# Changing a minibinder against an HAD family hydrolase

The target is an HAD family hydrolase from Oxalobacteraceae, possibly a single domain of it.

Target sequence: MILFLDFDGVLHPDITYGDSALLCKLPVLEDVLRRRPAVQVVVSSTWREKRSLLELQSLFSADIAPRIIDLTPAWREVQSDEDFGAYVRQAEIESWLRTTGRVWESWVAIDDQPHLFRPFCKNLLAINPATGLTEADAKVLELRLGAP

Starting binder, the first parent: HRRRRLRRRYRRAAYDAADSLATMSSEAMDRESEYYLRLYPGPDNEALRAILREVVEFMEQLSEAERRRTARAVADRVAERALERFLR

Structure prediction before any mutation:
């Protein structure tokens, strides 16, 4: 099971908050990950464009950090051509699955921008950017990630 | 150039929505579509949101078997109406 993780609008609300509100929902996610120890996390956030895997891992608790295994490729590295703006986030995710040989592996994405995914994508748990990840969202996410 | 790109994008959205909904149970479609459309972004995506809403409205009137058989026809009709409404 792979979790593709967005940050903005997911780990904190996407309203004009100060830096002190950044990652305020990270404990909610980490509690889910502790109950689902087989889940591996791949970062799909734009934060990955200016930060290394090690820098992103350092944002997580020490027991979770090693489970942040990789970053999705940027869309420019995936597609160069004509249909820019289709389902960019999903294309980045599917490229990662293909290039790592994991196209058959179950996956869930949490993201606040459903238009970056195919309409009604079954793998997407869409998060309200006004709140970020809630305890109710965490219960749904935990069920989608499957049995412990 | 831009008009051609938007035409392809509107058709793609209609087809992909119809394809996704054609494989959903009626219960899942009722729950998932309402939640999804509320979160779909604001005025910059008005045409895409309208396309998705119209596909849902057509598909809700069909049985699960009819959805699979008619998904392409629904998508064609919704796309043509969107092209007329938003690209005229």
């Amino acid at each position: 099971m792979i979790l593709f993780l967005d940050f903005d609008g997911v780990l904190h609300p996407d309203i004009t908050y100060g830096d002190s509100a950044l990652l305020c929902k990270l404990p909610v996610l980490e509690d889910v990950l502790r109950r689902r120890p087989a889940v591996q996390v791949v970062v799909s956030s734009t934060w990955r464009e200016k930060r290394s895997l090690l820098e992103l891992q350092s944002l997580f608790s020490a027991d979770i950090a090693p489970r942040i295994i990789d970053l999705t490729p940027a869309w420019r590295e995936v597609q160069s051509d004509e249909d820019f703006g289709a389902y960019v986030r999903q294309a980045e995710i599917e490229s990662w699955l293909r290039t790592t040989g994991r196209v058959w592996e179950s996956w869930v994405a949490i993201d606040d921008q459903p238009h970056l995914f195919r309409p009604f994508c079954k793998n997407l748990l869409a998060i309200n950017p006004a709140t970020g990840l809630t305890e109710a969202d965490a219960k749904v996410l935990e069920l989608r990630l499957g049995a412990p | 150039h831009r008009r051609r790109r938007l035409r392809r994008r509107y058709r793609r959205a209609a087809y992909d929505a119809a394809d996704s909904l054609a494989t959903m149970s009626s219960e899942a479609m009722d729950r998932e579509s309402e939640y999804y459309l509320r979160l779909y972004p604001g005025p910059d995506n008005e045409a895409l949101r309208a396309i998705l809403r119209e596909v849902v409205e057509f598909m809700e009137q069909l049985s699960e078997a009819e959805r699979r058989r008619t998904a392409r026809a629904v998508a064609d009709r919704v796309a043509e109406r969107a092209l007329e409404r938003f690209l005229r």

Every structure and binding outcome here is predicted from a model of the interface, not measured.

1. The predicted outcome of E32L is a large loss in binding. In the parent, Glu32 on helix 2 forms a salt bridge with the target's Arg144. Leucine has no charge to offer that arginine, which may explain the loss, but the variant cannot be placed on the target reliably enough to read its contacts.

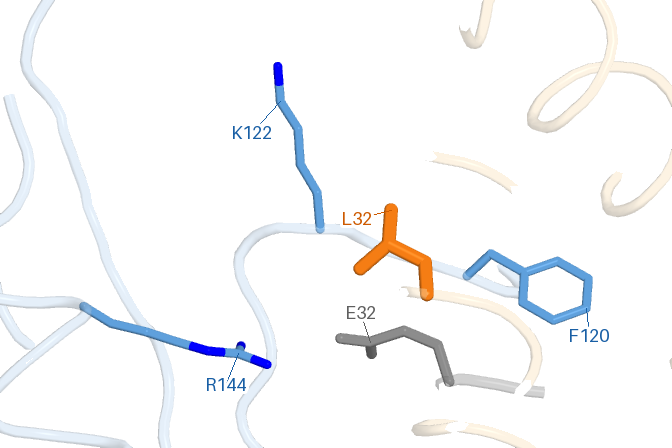
E32L with Phe120, Lys122 and Arg144, the old side chain in gray, the new one in orange and the target's residues in blue. These views use one predicted model apiece and draw its polar contacts as dashes; the discussion ignores those that don't recur across predictions.

2. Judged against the parent, the R12M variant's modeled hold on the target is far looser. Arg12, on binder helix 1, lies against the target's Tyr87. Methionine is also long and flexible, but lacks the flat, charged group that lets arginine stack on an aromatic ring. That is a possible cause, with no dependable model of the new complex to confirm it.

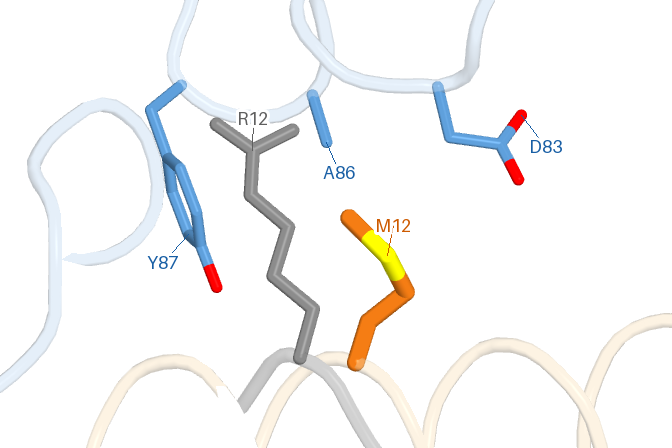
R12M with the target's Asp83, Ala86 and Tyr87.

3. Comparing A17M plus L21F with the parent gives the parent a large predicted advantage. On binder helix 1, Ala17 touches the target's Pro119 and Phe120, and Leu21 meets the same phenylalanine. Both replacements are bulkier and may crowd this target loop. No clear binding arrangement emerges, and neither change can be blamed alone.

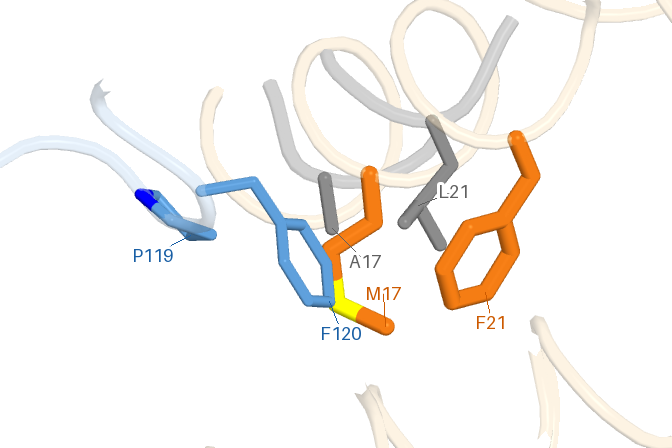
A17M and L21F with the target's Pro119 and Phe120.

4. With L21W and L52F, the binder is predicted to bind much less tightly. Its Leu21 on helix 1 and Leu52 on helix 3 both contact the target's Phe120, and Leu52 also reaches the target's Pro119. The docking again becomes uncertain. Both sites stay hydrophobic, so size or shape is the likelier problem.

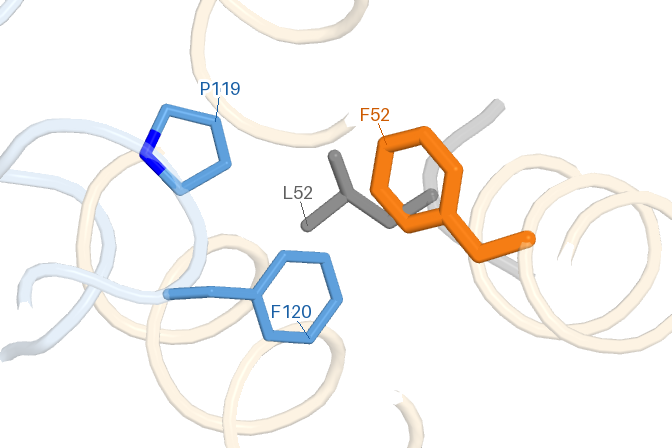
L52F with the target's Pro119 and Phe120, the variant laid onto the parent's pose.

5. The computed outcome of Y35L with Y40T is a large loss. Leucine at binder position 35, on helix 2, gives up tyrosine's hydrogen bond to the backbone of the target's Ala126. In the following loop, Thr40 only grazes the target's Pro114 and His115, where Tyr40 rests its ring. The binder's Leu39 also leaves Ala126. A new hydrogen bond from its Thr23 to the target's Lys122 apparently cannot compensate.

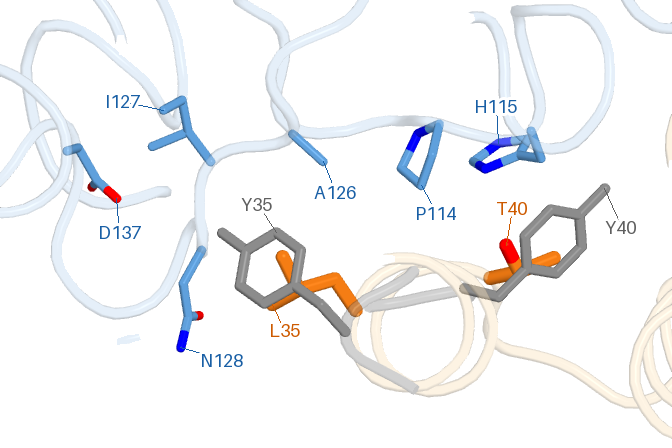
Y35L and Y40T with the target's Pro114, His115, Ala126, Ile127, Asn128 and Asp137.

6. Against the parent, the L39I variant's predicted hold is firmer. This binder loop position contacts the target's Ala126 and Asn128 both before and after, so the contacts alone do not explain the gain. Isoleucine branches closer to the backbone and might steady the loop or fit the surface better. L39I is carried forward in the new parent.

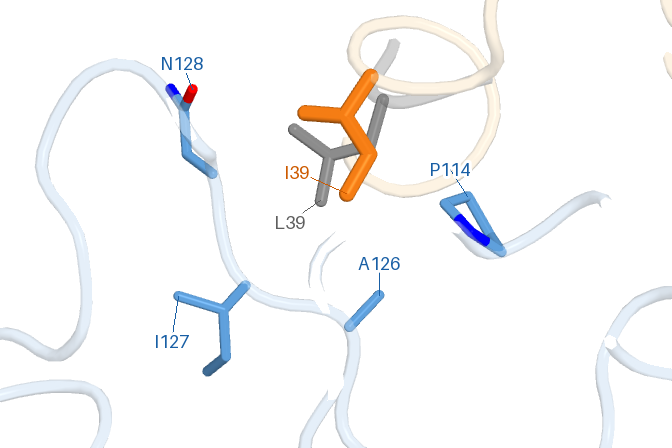
L39I with the target's Pro114, Ala126, Ile127 and Asn128.

7. Setting R12K plus E32Q against the parent leaves the predicted advantage with the parent. The binder's Lys12, like arginine, touches the target's Tyr87 and sits near the like charge of its Arg118. The binder's Glu32 only brushes the target's Arg144 in this parent, and neutral Gln32 has no lasting contact. Binder Tyr35 gains a hydrogen bond to the target's backbone at Ala126, while Tyr36 loses one at Phe120. Either change could be responsible.

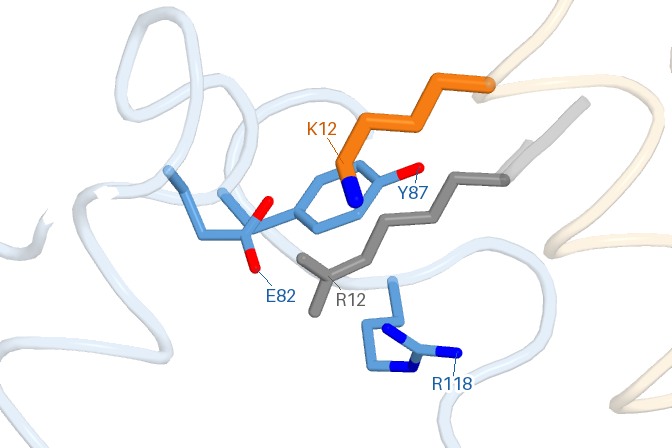
R12K with the target's Glu82, Tyr87 and Arg118.

8. With Y40V and N45L, the binder is expected to bind far less tightly. Its Tyr40 covers the target's Pro114 and His115, whereas valine hardly reaches Pro114. On helix 3, Leu45 turns asparagine's faint contact with His115 into a full one, and the binder's Leu48 joins it as Pro41 withdraws. As in variant 5, a smaller residue at 40 accompanies a large loss, suggesting without proving that the ring matters.

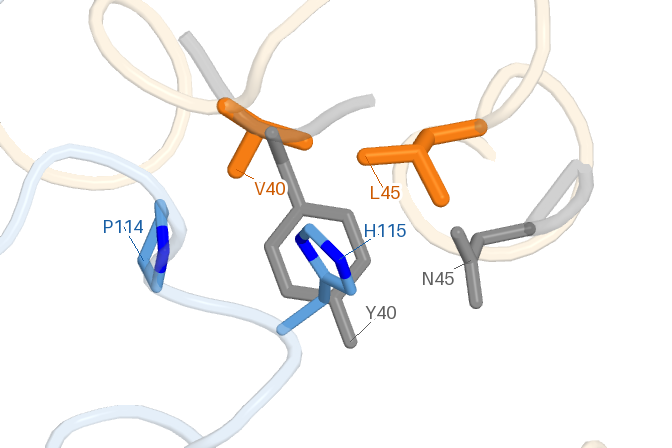
Y40V and N45L with the target's Pro114 and His115.

9. R9K leaves predicted binding about the same. Arg9, on binder helix 1, only skims the target's Ala86, and lysine makes no consistent contact. The binder's Tyr36 also loses contact with the target's Pro119, at no evident cost. Swapping one positive side chain for another at the interface's edge seems to matter little, and the parent stays.

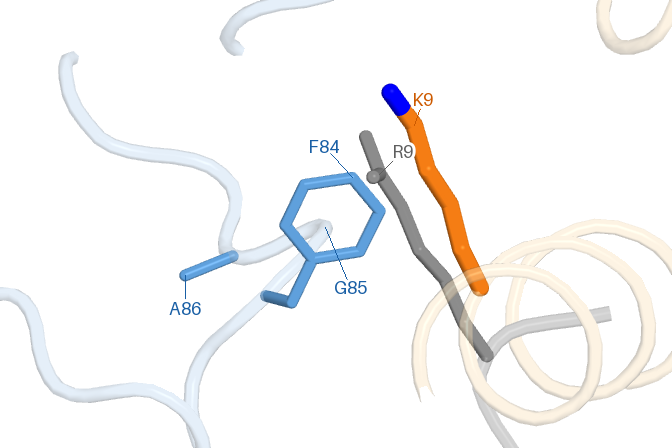
R9K with the target's Phe84, Gly85 and Ala86.

10. The variant carrying R9L and E64P has a far looser modeled hold than the parent. Neither old residue offers much contact: the binder's Arg9 grazes the target's Ala86, and its Glu64, on helix 4, has no regular target partner. The variant has no trustworthy placement. Proline lacks the backbone hydrogen-bond donor a helix needs, so a disturbed fold is plausible, though this pair cannot establish it.

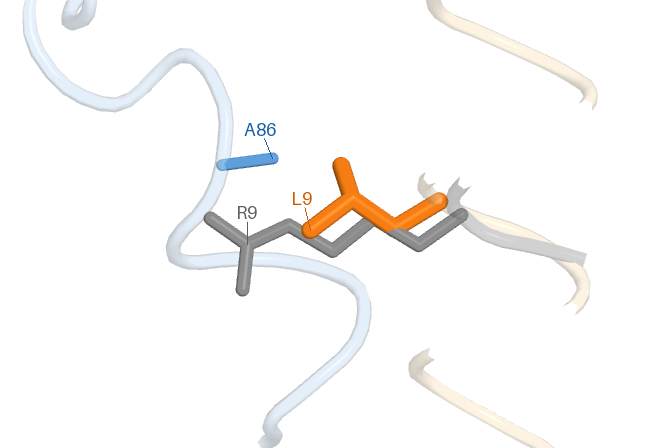
R9L with the target's Ala86, the variant laid onto the parent's pose.

11. Between E32Q alone and the parent, the prediction favors the parent. Glutamate and glutamine both make only glancing contact with the target's Arg144. Their shapes are similar, so the likely difference is charge attraction, which works without close packing. This change could thus account for the loss in variant 7, leaving the effect of R12K unresolved.

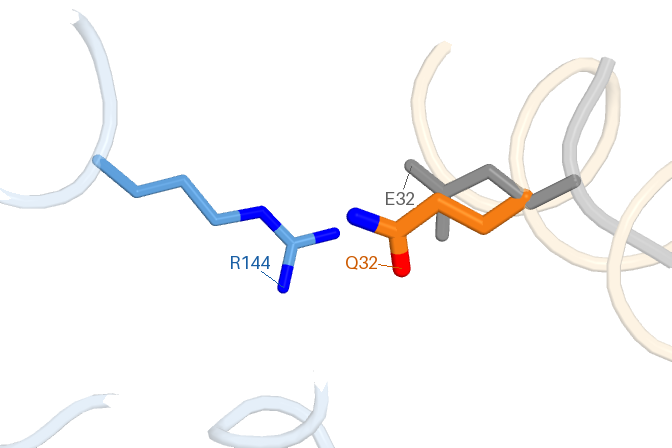
E32Q with the target's Arg144.

12. With L48Y, the binder is predicted to bind about as tightly as before. Leu48 on helix 3 has no stable target contact, while tyrosine reaches the target's Pro114, His115 and Pro119 and hydrogen-bonds to its Phe117 backbone. The binder shifts, bringing Met24, Glu32 and Tyr35 onto the target's Phe120. However, its Ser20 loses a hydrogen bond to the Pro119 backbone, and its Tyr36 leaves both prolines. Gains and losses seem to cancel, and the change is not kept.

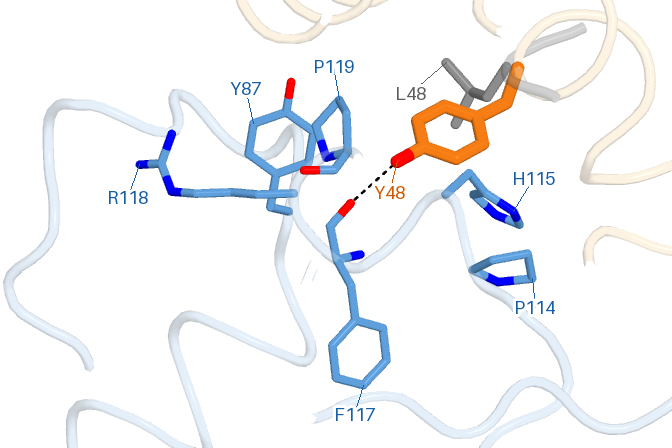
L48Y with the target's Tyr87, Pro114, His115, Phe117, Arg118 and Pro119, the parent laid onto the new pose.

13. The predicted outcome of R9L with A13I is an improvement. On helix 1, Ala13 scarcely reaches the target's Tyr87 and Pro119, whereas isoleucine settles against Tyr87, plausibly burying more of its ring. Leu9 lightly touches the target's Phe84 as well as Ala86. The binder shifts: Glu32 and Tyr35 meet the target's Phe120, Arg38 nears the target's like-charged Arg144, and Ser20 and Tyr36 lose the same contacts as in variant 12. Neither change earns sole credit, but leucine's tolerance here points to proline as the trouble in variant 10. Both changes join L39I in the new parent.

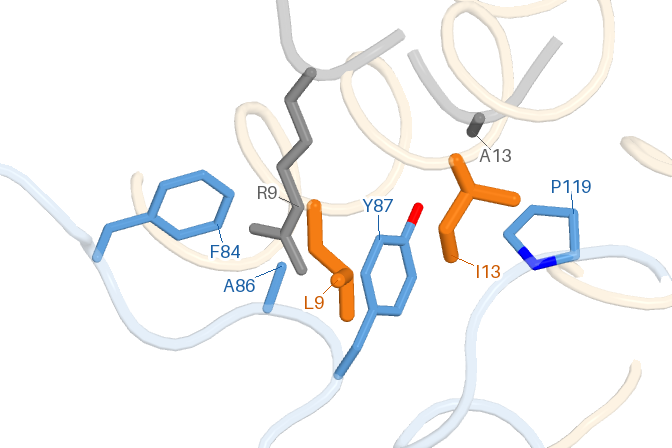
A13I and R9L with the target's Phe84, Ala86, Tyr87 and Pro119.

14. Judged against this parent, the N45L and L48Y variant's computed hold is far looser. The binder's Asn45 now lies against the target's Pro114, and its Leu48 against Pro114 and His115. Both replacements contact only His115. The binder's Ala17 and Tyr35 also leave the target's Phe120, although Tyr36 arrives there and Tyr35 bonds to the target's Ala126 backbone. Drawing helix 3 away from the nonpolar ring of Pro114 may be the cost.

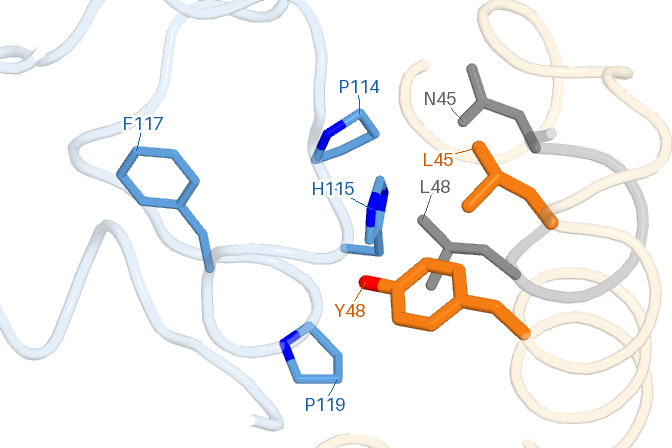
L48Y and N45L with the target's Pro114, His115, Phe117 and Pro119.

15. Weighing Y36T plus N45L against the parent gives the parent a wide predicted lead. Tyr36 on helix 2 has no persistent contact here, while threonine touches the target's Phe120. Position 45 again trades the target's Pro114 for His115, and the binder's Ala17 and Tyr35 again leave Phe120. Its Ile39 and Tyr40 gain the target's Ala126 and Pro114, respectively. N45L is common to three large losses, making it a suspect, though never tested alone.

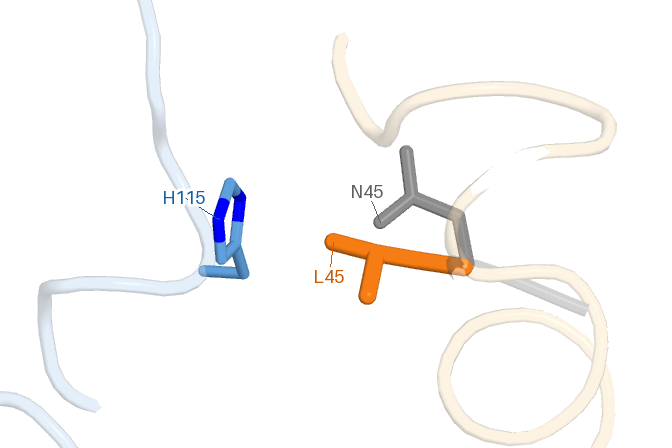
N45L with the target's His115, the parent laid onto the new pose.

16. With R12K and Y35K, the binder is predicted to bind much less tightly. Lys12 keeps the target's Phe84 and Tyr87 and adds Ala86, but the backbone hydrogen bond to Tyr87 disappears. At 35, a ring against the target's Phe120 becomes a positive charge near its Arg144, probably trading packing for repulsion. The binder shifts, with Tyr36 replacing Ala17 on Phe120, Ile39 reaching the target's Ala126, and Tyr40 leaving the target's Ile127 and gaining Pro114. The two changes' effects cannot be separated.

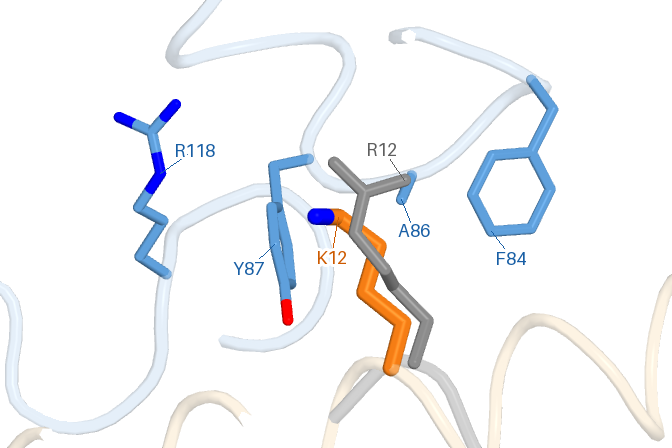
R12K with the target's Phe84, Ala86, Tyr87 and Arg118.

The best design is variant 13, carrying R9L, A13I and L39I. Its interface is modeled with confidence, and its predicted binding is far better than the starting binder's.

Final sequence: HRRRRLRRLYRRIAYDAADSLATMSSEAMDRESEYYLRIYPGPDNEALRAILREVVEFMEQLSEAERRRTARAVADRVAERALERFLR

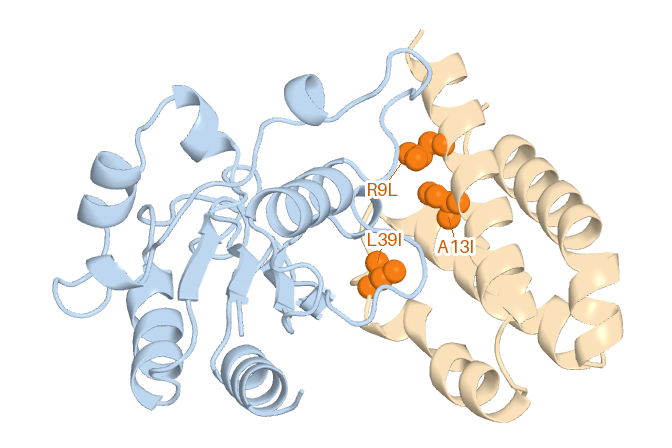
The final complex, with the target pale blue, the binder pale orange and the side chains changed by R9L, A13I and L39I as orange spheres.

The predictions favor a binder that surrounds the target's Pro119 and Phe120 with closely fitted, largely nonpolar surface. Binder Ala17, Ser20, Leu21, Met24, Glu32, Tyr35 and Val56 gather around Phe120, while Ala17 and Leu52 meet Pro119. At the target's Phe84 and Tyr87, they favor Arg12 together with the hydrophobic pair Leu9 and Ile13, with Arg8 also touching Phe84. The binder's Asp16, never varied, hydrogen-bonds to Tyr87 and forms a salt bridge with the target's Arg118.

Elsewhere on the binder, the favored choices are a negative charge at 32 and isoleucine at 39, each supported by a single change. Ile39 ends up on the target's Pro114 alongside Asn45 and Leu48, while the large aromatic Tyr40 lies on the target's Ile127 and Asn128.

The predictions argue against methionine at binder position 12 and neutral residues at 32. Less certainly, because the changes come in pairs, they disfavor extra bulk at 17, 21 and 52, small residues at 40, leucine or lysine at 35, leucine at 45, and proline within helix 4. Added contacts alone do not ensure better predicted binding, since a shift that creates some can remove others.